A phenylalanine exposed on a loop is the most distinctive feature of the site studied here, on a nuclear transport factor 2 family protein from Emcibacter. The binder is a 68-residue helical miniprotein. All structures and outcomes below are computed, not measured: models of each complex were generated, and the effect on binding was predicted by scoring their interfaces.

Target sequence: MTTEMTGEEKRAIEWYCQQLLNRITNLLDQGRWQELADCYTEDATLARPSDPDNPFRGRAEILASLEARPPRTTCHLLTNSMFEVKSPTEVLAFSRVLLISGDAGNGGAIETANPLLVGSFTDELKKTGEGWQIHNRQGSIDIKYNPQTS

Starting binder sequence: SKEVNIQRKELRAYANEQGIDISEKVPSPSSGMSKEELLANAEKLDEIYKDKPNLRMLIRKLIELLKR

The predicted pose of the binder on its target:
Amino acid sequence: MTTEMTGEEKRAIEWYCQQLLNRITNLLDQGRWQELADCYTEDATLARPSDPDNPFRGRAEILASLEARPPRTTCHLLTNSMFEVKSPTEVLAFSRVLLISGDAGNGGAIETANPLLVGSFTDELKKTGEGWQIHNRQGSIDIKYNPQTS
Amino acid sequence: SKEVNIQRKELRAYANEQGIDISEKVPSPSSGMSKEELLANAEKLDEIYKDKPNLRMLIRKLIELLKR
């Protein structure tokens, strides 16, 4: 009766989920808000690392929050992703994220005095008719590094 | 309102990312702070952070929504 996933099937799912997370991270830095919102399920929740007790609920609310952001330069480096494949359609993911950010630039590299932020994402990923998407993302900030304080 | 809560959360998140603590004047939506008190607090923040354009933009948008 039960059909267990083969190692190859699990590796394929993990690959697709990693590609999803990479795409989400790049869309975020590129300011491509509608494409980013479409990476969430319709009823997804998002708790940002910077305000984790106040989640946004639903794709429409997530999009509205993204569109409210001021212009700025961000670089989110997502790393150390770990995946737990629960089923062919459900994956739990954990990632670290490093955020470096500053004011919007004018074509060249920016300089910033903002803290470097190291955070974590705990994600519930679901495969839907739209592909693999985030159903729940819970963020946290774990380290704030301010190189100009002393 | 829903628009106020979204803007409030975005302001809080942005400030925290900048290393600026505004949580006493702009607490989470569950705090129960009245619209009048939140507006008064936001107007104080607008003056305090007049030299921080992005933060001020978010504060002013919150003020605009609260005055509707």

The phenylalanine is Phe56 of the target. Beside it lies a target helix carrying Glu61, Ala64, Ser65 and Ala68, followed by a loop with Arg69, Pro70, Pro71 and Arg72. Asp51 and Arg48 supply charge nearby, while Leu99, Leu117, Ile141 and Lys144 lie on strands. The binder's first helix covers most of this surface, and its third helix reaches the prolines. Each mutant was compared with the reference, meaning the best design so far, which at first was the starting binder.

## I6W + Y14V + P29N

This mutant carried two replacements in the first helix and one in the following loop. It was predicted to weaken binding markedly, and the reference was kept. In the reference, binder Ile6 packed against target Phe56, Glu61 and Ala64, Tyr14 lay on Pro70 and Arg72, and Pro29 came near Asn54. The model did not place the mutant reliably, so its new contacts are unknown. Tryptophan's extra bulk at position 6 may have been hard to accommodate, but the three effects cannot be separated.

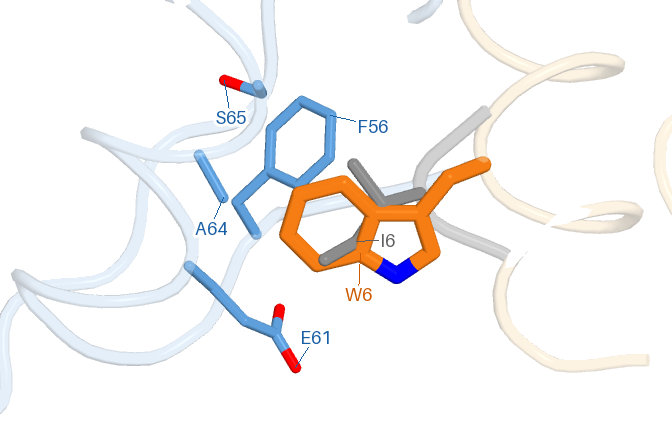
I6W, with the old side chain in gray, the new one in orange and target residues Phe56, Glu61, Ala64 and Ser65 in blue. Only one of the repeated predictions is pictured each time, with dashes for its possible hydrogen bonds; the discussion ignores those that don't recur across predictions.

## R12K + Q18M + L58N

Two replacements fell in the first helix and one in the third. Computed binding went down sharply, leaving the reference as it was. Binder Arg12 had formed a salt bridge with target Asp51, Gln18 had only light contact around Arg72, Ser101, Asn114 and Pro115, and Leu58 had rested on Pro70. No dependable arrangement of the mutant emerged. Lysine retains the positive charge at position 12, so loss of charge cannot be the reason there; exchanging nonpolar Leu58 for a polar side chain beside Pro70 may have contributed.

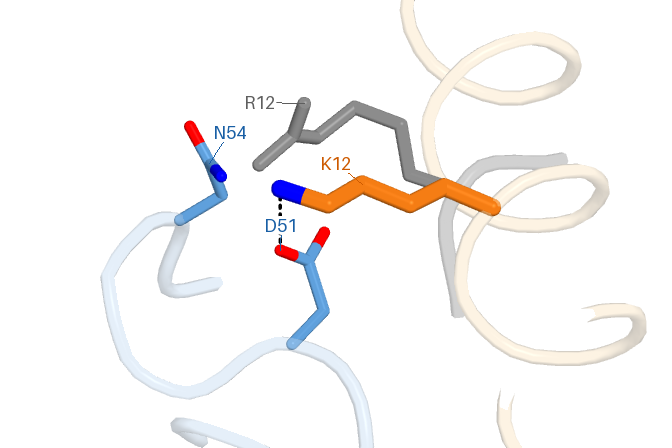
R12K beside target residues Asp51 and Asn54.

## I6K + N16S + Q18Y

All three replacements were in the first helix. Predicted binding was greatly reduced, and none was carried forward. Ile6 had covered target Phe56, Glu61 and Ala64. The side chain of Asn16 had hydrogen-bonded to the backbone of Ser50 and also paired with Lys144, while Gln18 made only light contact. The mutant's interface could not be modelled with confidence. One likely cost was placing a charged lysine against nonpolar Phe56 and Ala64, although the other two changes may have mattered as well.

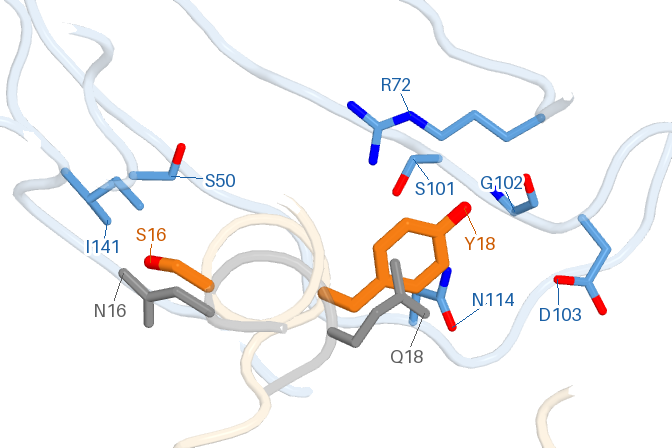
Q18Y and N16S near target residues Ser50, Arg72, Ser101, Gly102, Asp103, Asn114 and Ile141.

## K2R + M57K

One replacement lay at the start of the first helix, the other in the third helix. The pair was predicted to weaken binding by a large margin, so the reference stood. Binder Lys2 had packed against target Glu61, and Met57 had brushed Pro71. The new contacts could not be assigned. Arginine keeps the positive charge facing Glu61, so the charge placed near Pro71 by M57K is perhaps the more suspect change, though neither was tested alone here.

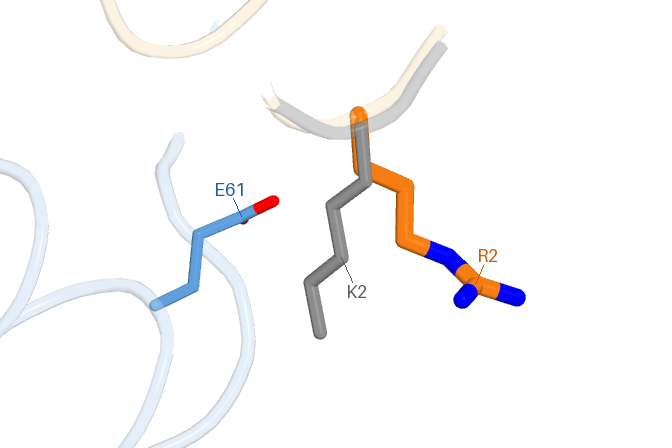
K2R facing target residue Glu61.

## I6N

This single replacement in the first helix sharply reduced predicted binding. The reference did not change. Ile6 had packed on target Phe56, Glu61 and Ala64, and no trustworthy placement was obtained for Asn6. With nothing else altered, the loss can be assigned to this position. Asparagine is polar and lacks isoleucine's greasy surface, which probably suits Phe56 and Ala64 poorly.

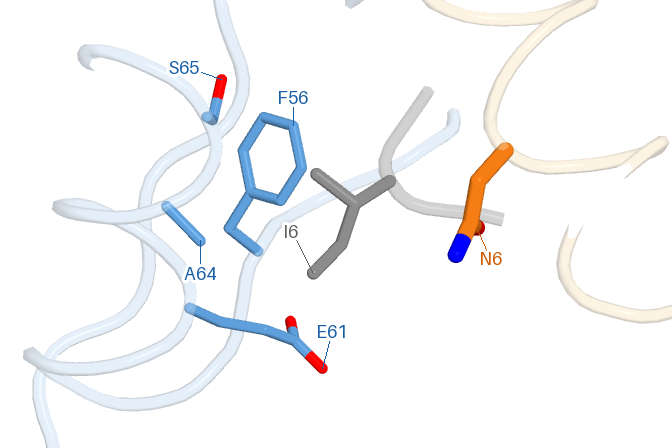
I6N among target residues Phe56, Glu61, Ala64 and Ser65.

## K2P

Proline replaced lysine near the start of the first helix. Computed binding went down, plainly but less severely than in the mutants above, and Lys2 was retained. Lys2 had packed on target Glu61; Pro2 made no lasting contact with the target. The contacts do not show whether the missing charge or proline's rigid backbone was responsible.

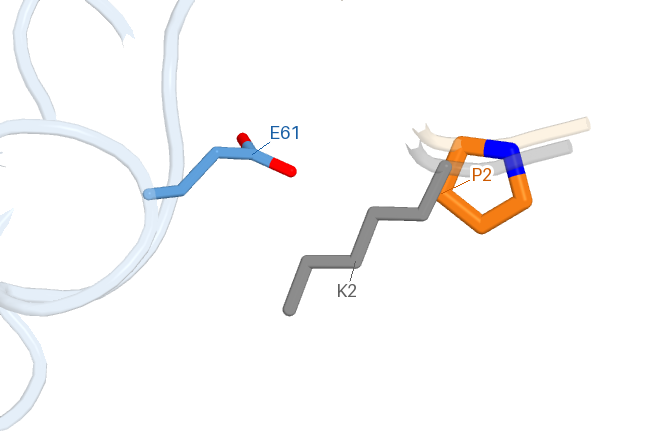
K2P near target residue Glu61.

## A13G

Glycine replaced alanine in the middle of the first helix. This was predicted to strengthen binding, and A13G became part of the reference. Position 13 touched target Arg48, Ser50 and Asp51 only lightly, both before and after. Elsewhere, binder Glu17 gained packing against Leu99. That is a small change, and the contacts do not really explain the gain, particularly as glycine usually makes helices more flexible.

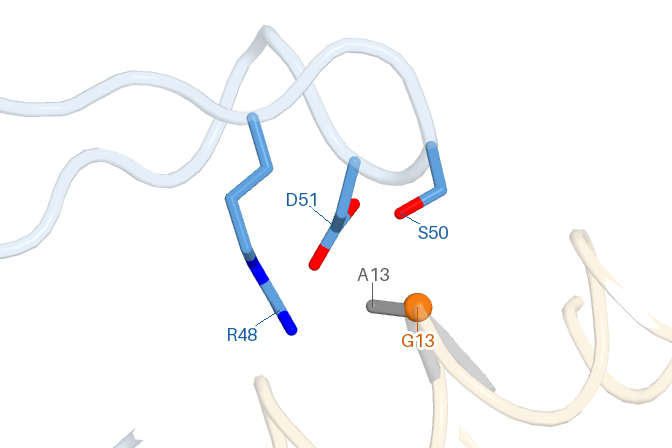
A13G beside target residues Arg48, Ser50 and Asp51.

## I6F + G13R + Y14A

These three replacements were all in the first helix. Predicted binding was heavily reduced, so the reference kept Ile6, Gly13 and Tyr14. Ile6 now packed on target Glu61, Ala64 and Ser65, Gly13 remained lightly placed near Arg48, Ser50 and Asp51, and Tyr14 covered Pro70 and Arg72. The mutant had no reliable modelled pose. Alanine removes the aromatic ring that lay over Pro70, a plausible part of the loss, but the effect of I6F remains unresolved.

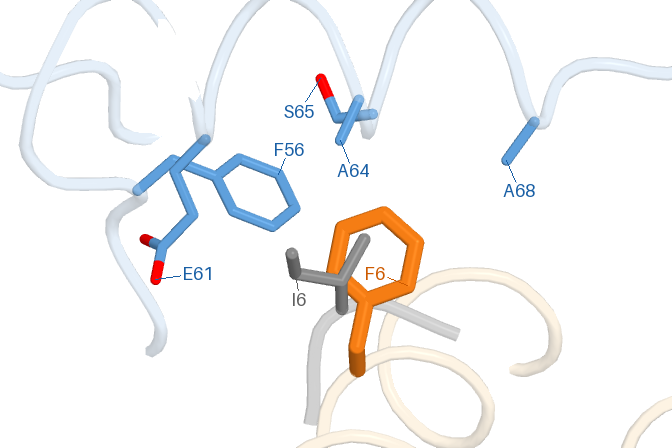
I6F near target residues Phe56, Glu61, Ala64, Ser65 and Ala68.

## E17I

Isoleucine replaced glutamate in the first helix, with no other change. The mutant was predicted to weaken binding strongly, and Glu17 stayed. Before, Glu17 hydrogen-bonded to target Ser50, formed a salt bridge with Arg72 and packed on Ser50, Leu99 and Leu117. Ile17 kept all of that packing but lost both polar interactions; binder Ile6 also gained contact with Phe56. The likely reason is the missing negative charge opposite Arg72, which nonpolar contact did not replace.

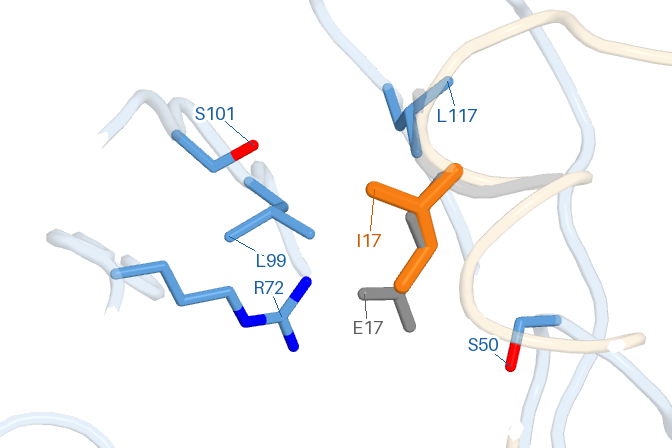
E17I among target residues Ser50, Arg72, Leu99, Ser101 and Leu117.

## I6S + E10A + E17R

Three first-helix positions changed together. Computed binding went down by a wide margin, and the reference was unaltered. Ile6 had packed on target Glu61, Ala64 and Ser65. Glu10 had formed salt bridges with Arg48 and Arg69, and Glu17 had bridged to Arg72. The model gave no firm picture of the replacements. E17R puts a positive charge where the target already has Arg72, so repulsion is a reasonable suspicion, but the shares of the three cannot be told apart.

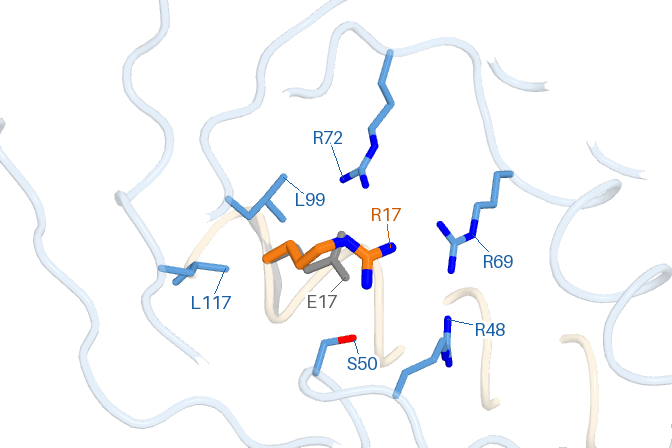
E17R, laid onto the earlier design's pose, near target residues Arg48, Ser50, Arg69, Arg72, Leu99 and Leu117.

## Q7M + E10V

Two nonpolar side chains replaced polar ones in the first helix. Predicted binding was improved, and both replacements entered the reference. Gln7 had lightly touched target Ala68, whereas Met7 held no lasting contact. Glu10 gave up its salt bridges with Arg48 and Arg69, and Val10 packed instead on Ser65 and Ala68. Ile6 lost its packing on Ala64 and Ser65. Valine's nonpolar match to Ala68 may have helped, but the pair was not separated.

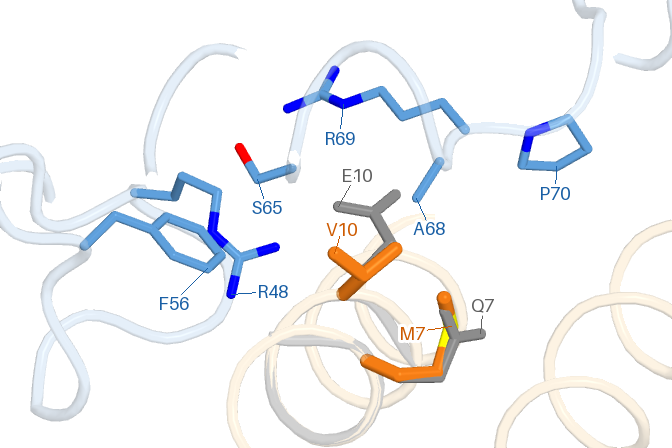
E10V and Q7M near target residues Arg48, Phe56, Ser65, Ala68, Arg69 and Pro70.

## K2T + V10A + Q18M

These replacements were spread along the first helix. Predicted binding was reduced, to a plain rather than a large degree, and the reference remained. Thr2 touched target Glu61 lightly, where Lys2 had lately made no steady contact. Ala10 lost valine's packing on Ser65 and kept only slight contact with Arg48 and Ala68. Met18 packed on Asn114, to which Gln18 had hydrogen-bonded. Ile6 regained Ala64, and the backbone of Asn16 gained a hydrogen bond to Lys144. Alanine's smaller nonpolar surface may account for some of the loss, but the grouping leaves this open.

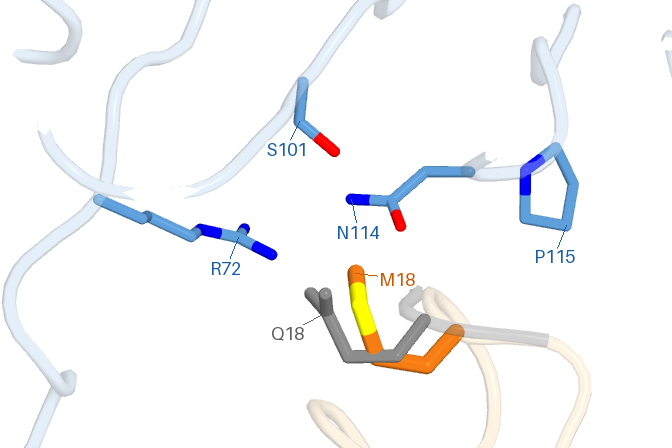
Q18M beside target residues Arg72, Ser101, Asn114 and Pro115.

## R12E + N16E + L58V

Two acidic replacements in the first helix were combined with a smaller nonpolar one in the third. The mutant was predicted to weaken binding greatly, and nothing was carried forward. Glu12 replaced the salt bridge between Arg12 and target Asp51 with two like charges close together, a probable source of trouble. Glu16 gained a salt bridge with Lys144 and packing on Ile141, but lost asparagine's hydrogen bond to the backbone of Ser50. Val58 still packed on Pro70. Binder Ser28 and Asn54 lost hydrogen bonds to target Asn54 and the Pro71 backbone, respectively, despite added packing by Ile6 and Met7.

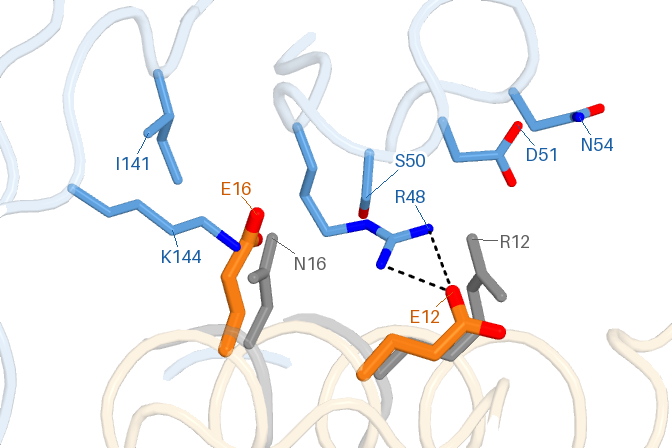
N16E and R12E near target residues Arg48, Ser50, Asp51, Asn54, Ile141 and Lys144.

## K2R

Arginine replaced lysine at the start of the first helix, this time alone. Predicted binding was essentially unchanged, and the reference kept Lys2. Lys2 had no steady contact, while Arg2 formed a salt bridge with target Glu61. The added pairing brought no computed benefit, perhaps because a charge pair at the edge of an interface is offset by the cost of removing water.

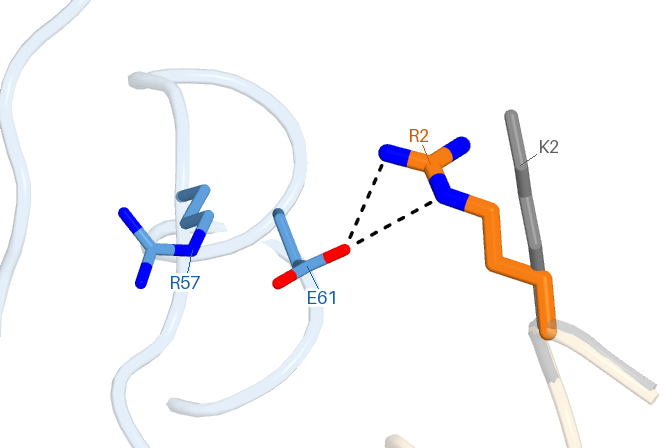
K2R near target residues Arg57 and Glu61.

## Q18M + S23K + S30D

One replacement was in the first helix and two were in the loop after it. Together they were predicted to strengthen binding, and all three joined the reference. Met18 packed on target Asn114 in place of glutamine's hydrogen bond, and Ile6 regained packing on Ser65. Neither Lys23 nor Asp30 held steady contact with the target, as was true of the serines they replaced. The contacts offer only a partial account, and no single replacement can be credited.

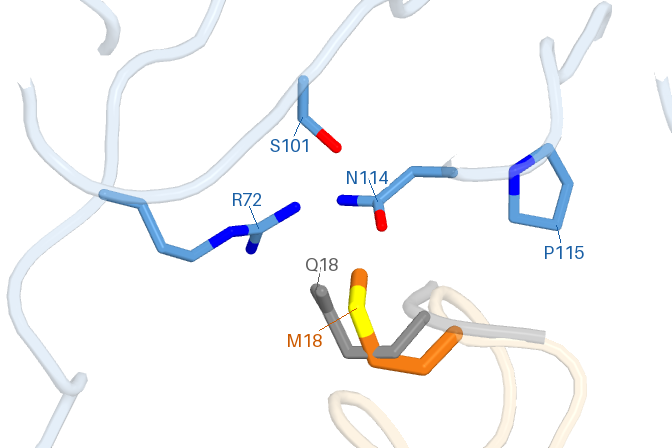
Q18M beside target residues Arg72, Ser101, Asn114 and Pro115.

## E17H

Histidine replaced glutamate in the first helix as a lone change. Computed binding went down steeply, so Glu17 was kept. Glu17 had hydrogen-bonded to target Ser50 and formed a salt bridge with Arg72. His17 hydrogen-bonded to Arg72 and packed on Ser50, Leu99 and Leu117, but the salt bridge and the Ser50 hydrogen bond were gone. Histidine cannot supply glutamate's negative charge, which is the likely reason.

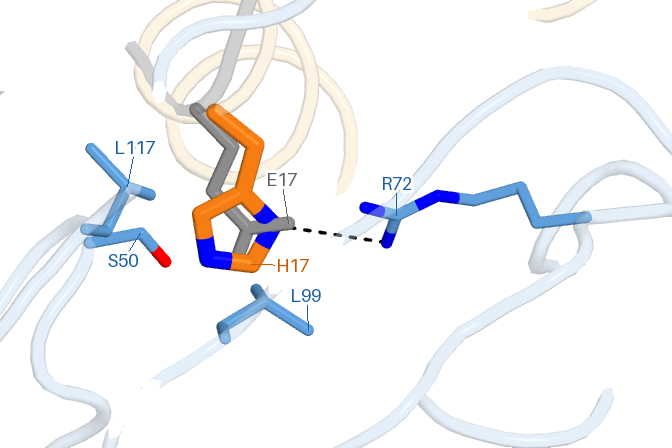
E17H among target residues Ser50, Arg72, Leu99 and Leu117.

## The final design

The best design was the reference carrying A13G, Q7M, E10V, Q18M, S23K and S30D. Its binding was predicted to be much stronger than that of the starting binder, with a confidently modelled interface.

Final binder sequence: SKEVNIMRKVLRGYANEMGIDIKEKVPSPDSGMSKEELLANAEKLDEIYKDKPNLRMLIRKLIELLKR

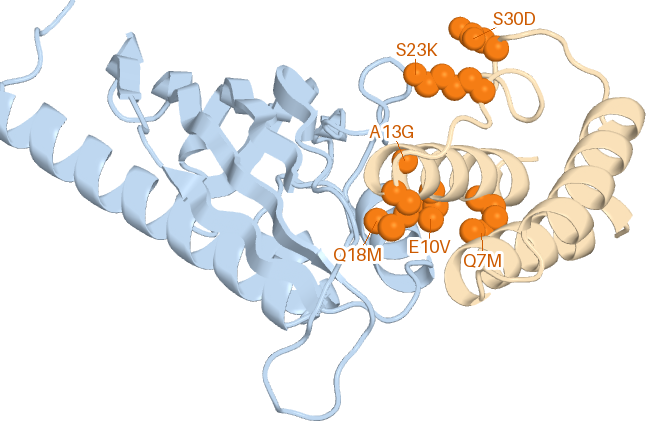
The whole final complex, with the target in pale blue, the binder in pale orange and side chains that differ from the start shown as orange spheres.

## What this target wants from a binder

The predictions favor a first helix that combines nonpolar contact with well-placed charge. The clearest evidence is at position 17, where glutamate faces target Arg72 and Ser50: isoleucine and histidine, each tested alone, were both strongly unfavorable despite keeping good packing. A negative charge is favored there.

Position 6 favors isoleucine against Glu61, Ala64 and Ser65. Asparagine alone was strongly unfavorable; tryptophan, lysine, phenylalanine and serine appeared only in unfavorable groups, so their own effects remain uncertain.

At position 10, valine beside Ser65 and Ala68 was favored together with Q7M, suggesting that the original salt bridges there were dispensable. Position 13 favors glycine over alanine, for reasons the contacts do not reveal. Position 2 tolerates lysine or arginine, but proline is best avoided. Methionine at position 18 is acceptable beside Asn114, though its own contribution is unknown.

Other positions call for caution. Arg12 pairs with Asp51, Tyr14 covers Pro70 and Arg72, and Asn16 bonds to Ser50 and Lys144; changes at each occurred only in unfavorable groups. Keeping them is the prudent choice, as is avoiding a negative charge near Asp51. In the third helix, Asn54, Met57 and Leu58 meet the prolines, and the predictions give no reason to replace them.